The starting design was a nanobody (VHH) directed at a DUF4878 domain-containing protein from Bacteroidota.

Target: MKLLTILMSFLVLGFYSCSSPAKSYLPAENGLDAGREFIDACLKGDFAKASFYMIAEEKNKALLLRVEANYREKDKEGRQELRLASINIKEVAEPNDSTVIIFHSTSLDTTTQQTFILKKGNLWQVDFKQTNQ

Starting nanobody: QVQLVESGGGLVQAGGSLRLSCAASGSISGIKDMGWYRQAPGKQRELVAAIEISGKTDYADSVKGRFTISRDNAKNTVYLQMNSLKPGDTAVYYCNLEEDEDGSFEEYWGQGTQVTVSS

The two are predicted to dock like this:
Amino acid sequence: MKLLTILMSFLVLGFYSCSSPAKSYLPAENGLDAGREFIDACLKGDFAKASFYMIAEEKNKALLLRVEANYREKDKEGRQELRLASINIKEVAEPNDSTVIIFHSTSLDTTTQQTFILKKGNLWQVDFKQTNQ
Amino acid sequence: QVQLVESGGGLVQAGGSLRLSCAASGSISGIKDMGWYRQAPGKQRELVAAIEISGKTDYADSVKGRFTISRDNAKNTVYLQMNSLKPGDTAVYYCNLEEDEDGSFEEYWGQGTQVTVSS
């Protein structure tokens, strides 16, 4: 049993040594920054970055997976259109010290959308399930 | 960081051929698509041809049957064979590479190479 435990520990360490380091991101300085990074990441197809700036809840994760699936269904030209899209921030609301709401559109969809950002502890993160689509 | 180095552009008479090459260097993993775009003066940049890691290709209608995209995955190089060139093919041609690493799409562009087709 002790020899098997040692071998399993070495195998786990060997496995970690073969993995690439995870990409790291800087925490957002404020709610506007978090929301902007999230929106831009979704447009750029950077869903690992989008996930970093989002509250890790199952409903939020499911919504982000849907955005990723839609992105992957596009052809190269469709993905390029998203990457070139500009973000037009129309208004930023701060209803309390722990909430920011961004009212925005893009060059591809002039309909105003909302992105909700919550402060939990020291982190500003998007609560995607509250986003008005 | 990925860098794209293009070659093979130049001046050619209508009906002629050119072969563009684009070599990618740097830390590359998870390549999804490579391709060629072009931009003529006063026009928007347009996709010319794309090739997926799987080998699946896509072409603009204006070049179908005349242009062939290919890739050499061992060299991280994409090629554009351009046959039966027309004056309307005159443009700056840009190499593009998309990388998909753990759900993150990254995009890289070459500096562009001029193709000029004289009548």

Numbering is sequential along each chain and follows no antibody scheme. Structures and binding changes alike were computed, not measured, with a model scoring each predicted interface.

An acidic CDR3 made most of the contacts: Glu98, Asp100 and Glu107 formed salt bridges across a basic target patch of Arg72, Lys76, Arg79 and Arg83. The backbone of binder Gly103 and Phe105 hydrogen-bonded to that of target Phe47 and Gly45, while binder Asp33, Tyr37, Ala50 and Asn96 surrounded target Lys76. Each mutant was made from the parent, the best nanobody so far.

## Mutant 1

Ala50→Pro + Ser104→Asp changed a CDR2 residue resting on target Lys76 and a CDR3 serine hydrogen-bonded to target Asp46. The mutant was inferior by the score. No reliable pose emerged, but the new aspartate may have repelled Asp46, or proline may have distorted the binder's backbone.

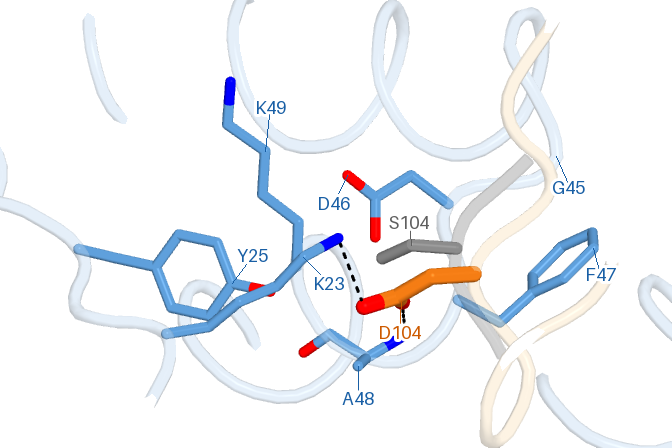
Ser104→Asp near target Asp46, with the old side chain gray, the new one orange and target residues blue. In every panel, a dashed line is a polar contact in that particular model; the discussion ignores those that don't recur across predictions.

## Mutant 2

In Asp33→Asn + Gly35→Leu + Phe105→Leu, the CDR1 aspartate had paired with target Arg79, the glycine had grazed target Lys76, and the phenylalanine had lain against target Gly45, Tyr71 and Arg72. A predicted loss followed. The placement was uncertain, leaving lost charge, added bulk and the missing ring all plausible causes.

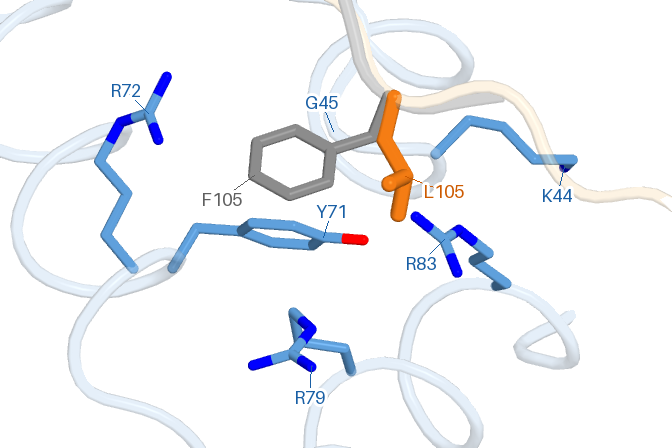
Phe105→Leu, overlaid on the parent's pose, near target Gly45, Tyr71 and Arg72.

## Mutant 3

Ser104→Thr + Phe105→Met altered the CDR3 neighbors touching target Asp46 and Tyr71, respectively. By the score, the parent remained superior. The mutant had no dependable pose; a branched threonine or flexible methionine might have unsettled this stretch.

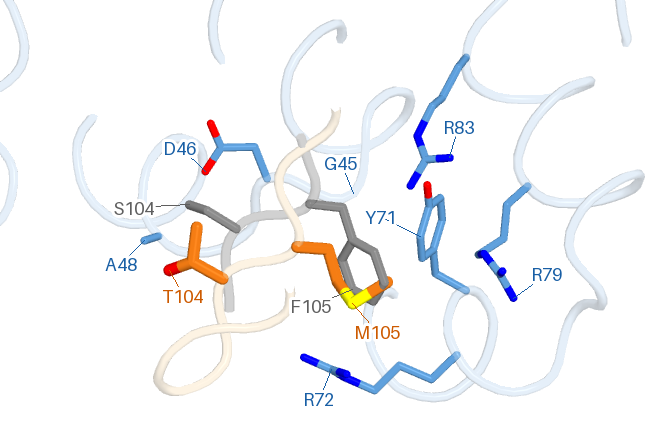
Ser104→Thr + Phe105→Met beside target Asp46, Tyr71 and Arg72.

## Mutant 4

Ser104→Ala + Phe105→Leu + Glu107→Ile changed the same pair, along with a glutamate salt-bridged to target Arg83. The result was a predicted loss. Its contacts were unresolved, though isoleucine cannot form that bridge and leucine lacks a flat aromatic face.

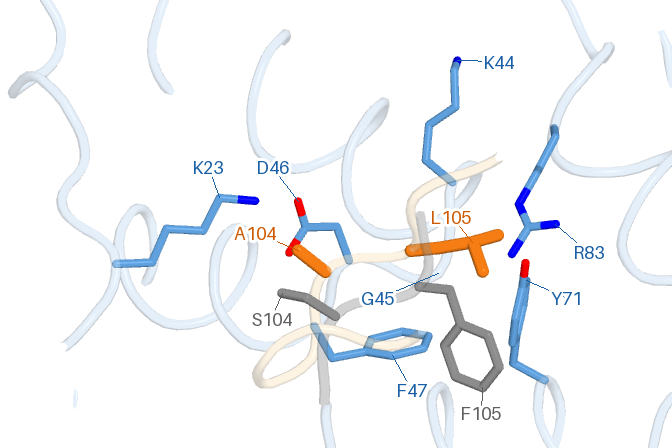
Ser104→Ala + Phe105→Leu, overlaid on the parent's pose, near target Asp46 and Tyr71.

## Mutant 5

Asp33→Asn + Phe105→Val replaced the acid beside target Lys76 and Arg79 and the ring against target Tyr71. This mutant was inferior by the score and could not be placed confidently. Weaker charge pairing or valine's short reach could have been responsible.

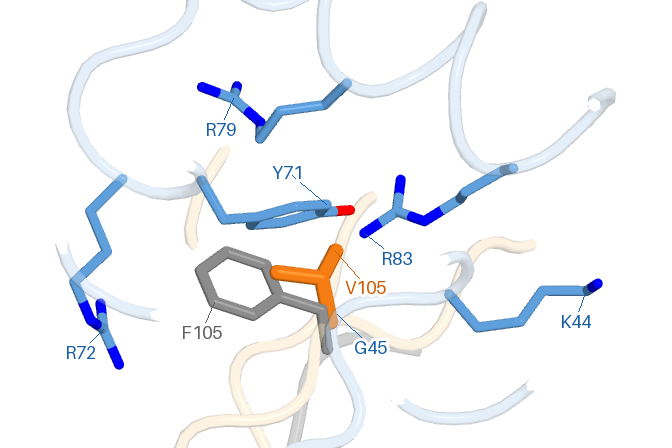
Phe105→Val, overlaid on the parent's pose, near target Tyr71 and Arg72.

## Mutant 6

Asn96→Lys exchanged a CDR3 residue that touched and hydrogen-bonded to target Lys76. Alone, it produced a predicted loss. No trustworthy pose was found, but repulsion between the two lysines was a likely cause.

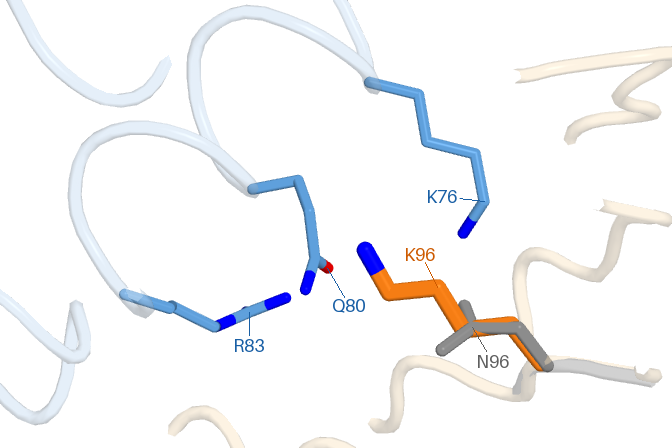
Asn96→Lys, overlaid on the parent's pose, near target Lys76, Gln80 and Arg83.

## Mutant 7

Gly103→Trp added a side chain where CDR3 had made only a backbone hydrogen bond to target Phe47. The predicted gain was large, and the mutant became the parent.

Tryptophan kept that bond, added a backbone bond to target Ala48 and hydrogen-bonded to target Glu68. It nestled against the target's helical residues Phe47, Ala48, Ser51, Lys61, Leu64, Leu65 and Glu68. Elsewhere, binder Phe105 gained contact with target Phe47 and a backbone hydrogen bond to target Arg83, and binder Lys32 settled against target Arg79. The indole probably covered a partly hydrophobic surface that glycine had left bare, anchoring the loop.

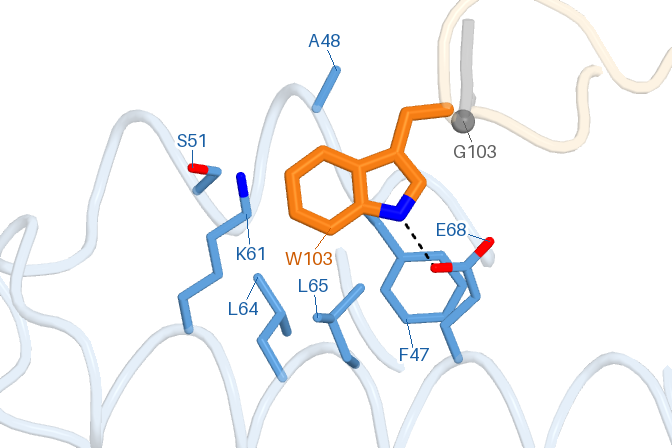
Gly103→Trp among target Phe47, Ala48, Leu64, Leu65 and Glu68.

## Mutant 8

Phe105→Met removed the ring now lying against target Gly45, Phe47, Tyr71 and Arg72. It was inferior to the new parent by the score. Methionine preserved the backbone hydrogen bonds and reached target Arg79, but no longer packed against Gly45 or Phe47. This suggested that the ring's broad shape mattered beyond hydrophobicity alone.

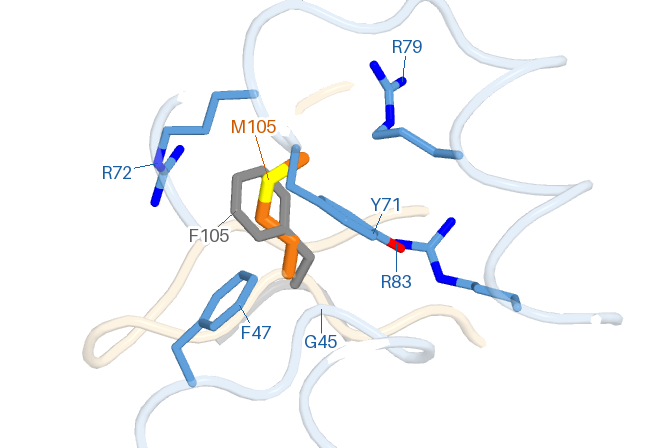
Phe105→Met beside target Gly45, Phe47, Tyr71 and Arg79.

## Mutant 9

Ala50→Leu + Ser104→Leu enlarged two small residues touching target Lys76 and Asp46. A large predicted loss resulted, with no convincing pose. Either site may have lacked room for leucine.

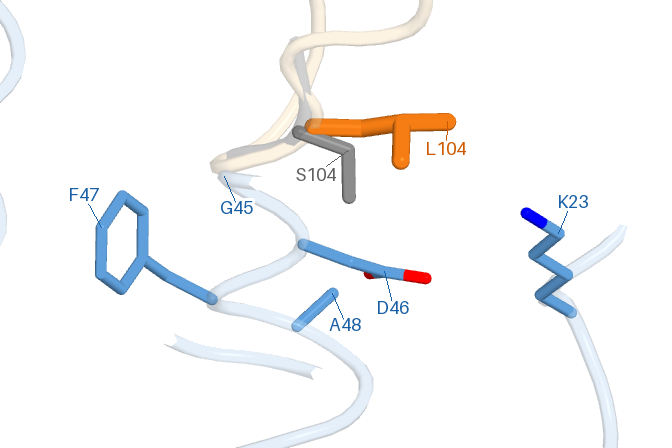
Ser104→Leu near target Lys23 and Asp46.

## Mutant 10

Asp100→Glu + Ser104→Ala lengthened the acid paired with target Arg72 and replaced the serine hydrogen-bonded to target Asp46. Superior by the score, this mutant was carried forward.

Glu100 kept the salt bridge despite approaching the like-charged target Glu68, and Ala104 still touched Asp46 without the hydrogen bond. Binder Glu106 no longer sat close to Asp46, while binder Leu47 lost a contact with target Lys76. Eased repulsion or a better reach to Arg72 may have helped, but neither substitution was tested alone.

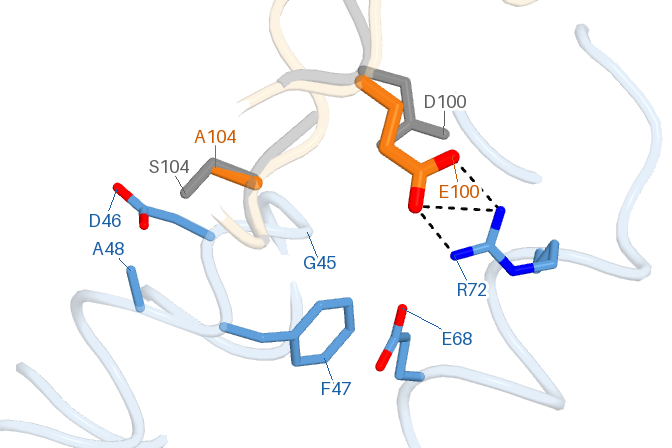
Asp100→Glu + Ser104→Ala with target Asp46, Glu68 and Arg72.

## Mutant 11

Asp33→Met + Asn96→Phe replaced an acid now salt-bridged to target Lys76 and Arg79, and an amide hydrogen-bonded to that lysine. The mutant was far inferior by the score. Its pose was unresolved; hydrophobic side chains probably deprived Lys76 of polar partners.

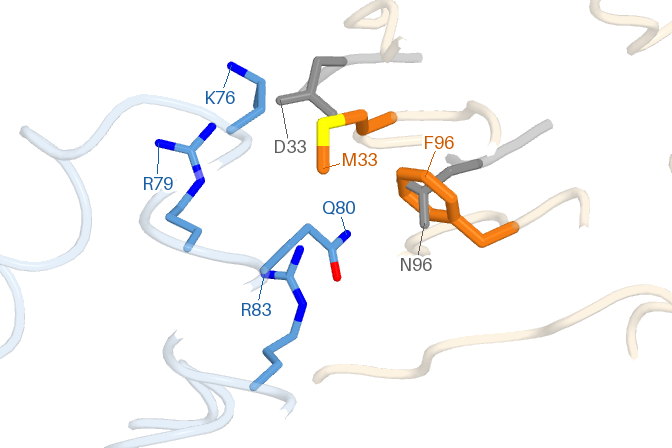
Asp33→Met + Asn96→Phe near target Lys76 and Arg79.

## Mutant 12

Glu100→Tyr + Phe105→Tyr changed the acid paired with target Arg72 and the ring against target Phe47, Tyr71 and Arg72. Together they gave a large predicted loss. Without a reliable pose, the missing charge could not be separated from a possibly ill-fitting hydroxyl at binder position 105.

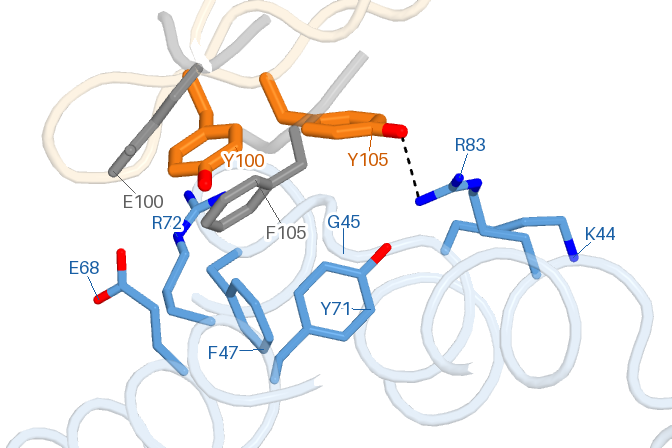
Glu100→Tyr + Phe105→Tyr near target Phe47, Tyr71 and Arg72.

## Mutant 13

Asn96→Asp + Trp103→Leu + Phe105→Ser altered a partner of target Lys76 and both aromatics touching target Phe47. The parent was far superior by the score. The mutant could not be placed with confidence; reduced aromatic packing seemed the likeliest cause, although the aspartate's effect was unknown.

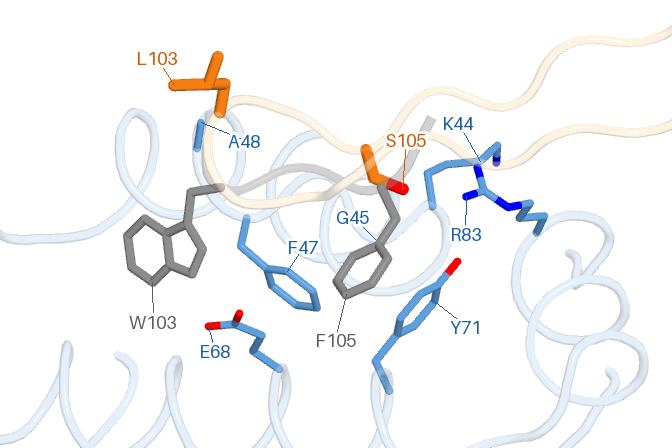
Trp103→Leu + Phe105→Ser, overlaid on the parent's pose, near target Phe47, Glu68 and Tyr71.

## Mutant 14

In Gly35→Lys + Asp58→Gln, the glycine had just brushed target Lys76, and the CDR2 aspartate had sat near the like-charged target Asp75. The predicted loss was large, and the binding geometry uncertain. A long, positive side chain beside Lys76 may have outweighed any relief of acid repulsion.

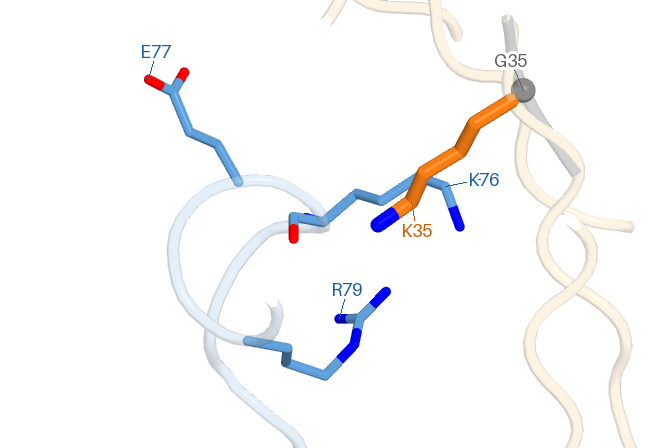
Gly35→Lys, overlaid on the parent's pose, near target Lys76, Glu77 and Arg79.

## Mutant 15

Glu99→Gln + Glu101→Arg + Glu107→Asp changed two CDR3 acids with no consistent target contact and shortened the one paired with target Arg83. A predicted gain made this the parent.

Asp107 retained the packing and salt bridge with Arg83 and added a hydrogen bond to target Gln80. Binder Leu47 regained contact with target Lys76, while binder Asn96 and Trp103 stopped packing against target Lys76 and Lys61, respectively. The new bond may have helped. Gln99 and Arg101 found no steady partner, but could have contributed by reducing repulsion within the binder's acidic loop.

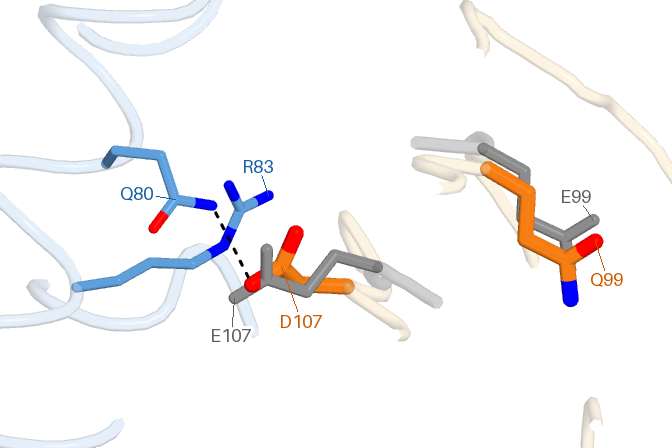
Glu99→Gln + Glu107→Asp with target Gln80 and Arg83.

## Mutant 16

Lys32→Ile + Glu106→Pro replaced a CDR1 lysine lying against the like-charged target Arg79 and a glutamate salt-bridged to target Lys23. By the score, the mutant was far inferior. It yielded no dependable pose, but proline cannot keep that bridge and may have bent the backbone next to binder Phe105.

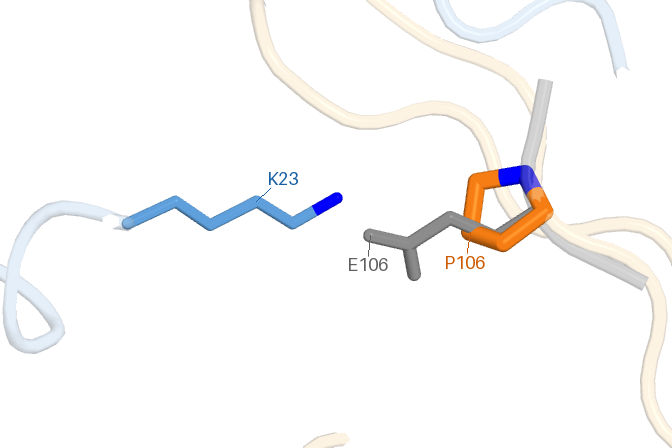
Glu106→Pro, overlaid on the parent's pose, beside target Lys23.

## The final design

Mutant 15 was the best overall, far superior to the start by the score and with a confidently predicted interface. It carried Glu99→Gln + Asp100→Glu + Glu101→Arg + Gly103→Trp + Ser104→Ala + Glu107→Asp.

Final nanobody: QVQLVESGGGLVQAGGSLRLSCAASGSISGIKDMGWYRQAPGKQRELVAAIEISGKTDYADSVKGRFTISRDNAKNTVYLQMNSLKPGDTAVYYCNLEQERDWAFEDYWGQGTQVTVSS

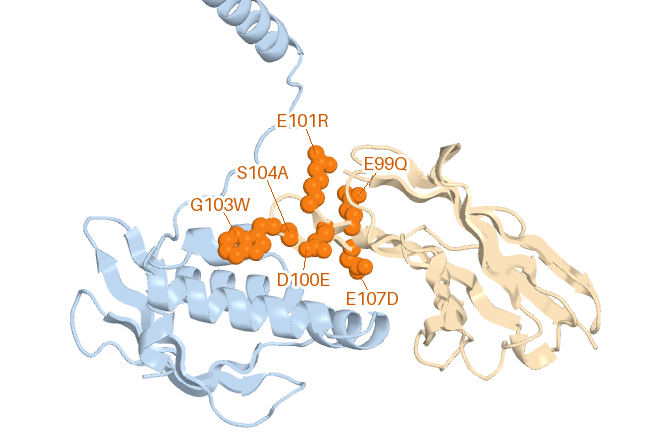
The final complex, with the target pale blue, the binder pale orange and side chains that differ from the start as orange spheres.

## What the predictions favored

The predictions favored two aromatic anchors on a CDR3 stretch hydrogen-bonded to the target's backbone. Binder Trp103, covering the surface around target Phe47, Leu64 and Leu65, gave the only predicted gain traceable to one substitution. Phenylalanine was preferred at binder position 105: every mutant replacing it was inferior, although only methionine was tested alone. Between the anchors, a small alanine or serine fitted.

The target's basic residues called for acids at binder positions 33, 98, 100, 106 and 107, with Glu100 and Asp107 appearing in superior combinations. Target Lys76 was enclosed by the binder's Asp33, Tyr37, Leu47, Ala50 and Asn96.

The predictions argued against adding positive charge beside that lysine. More tentatively, since these substitutions came in combinations, they disfavored bulk at binder positions 35, 50 and 104, proline at the interface, and removal of the salt-bridging acids.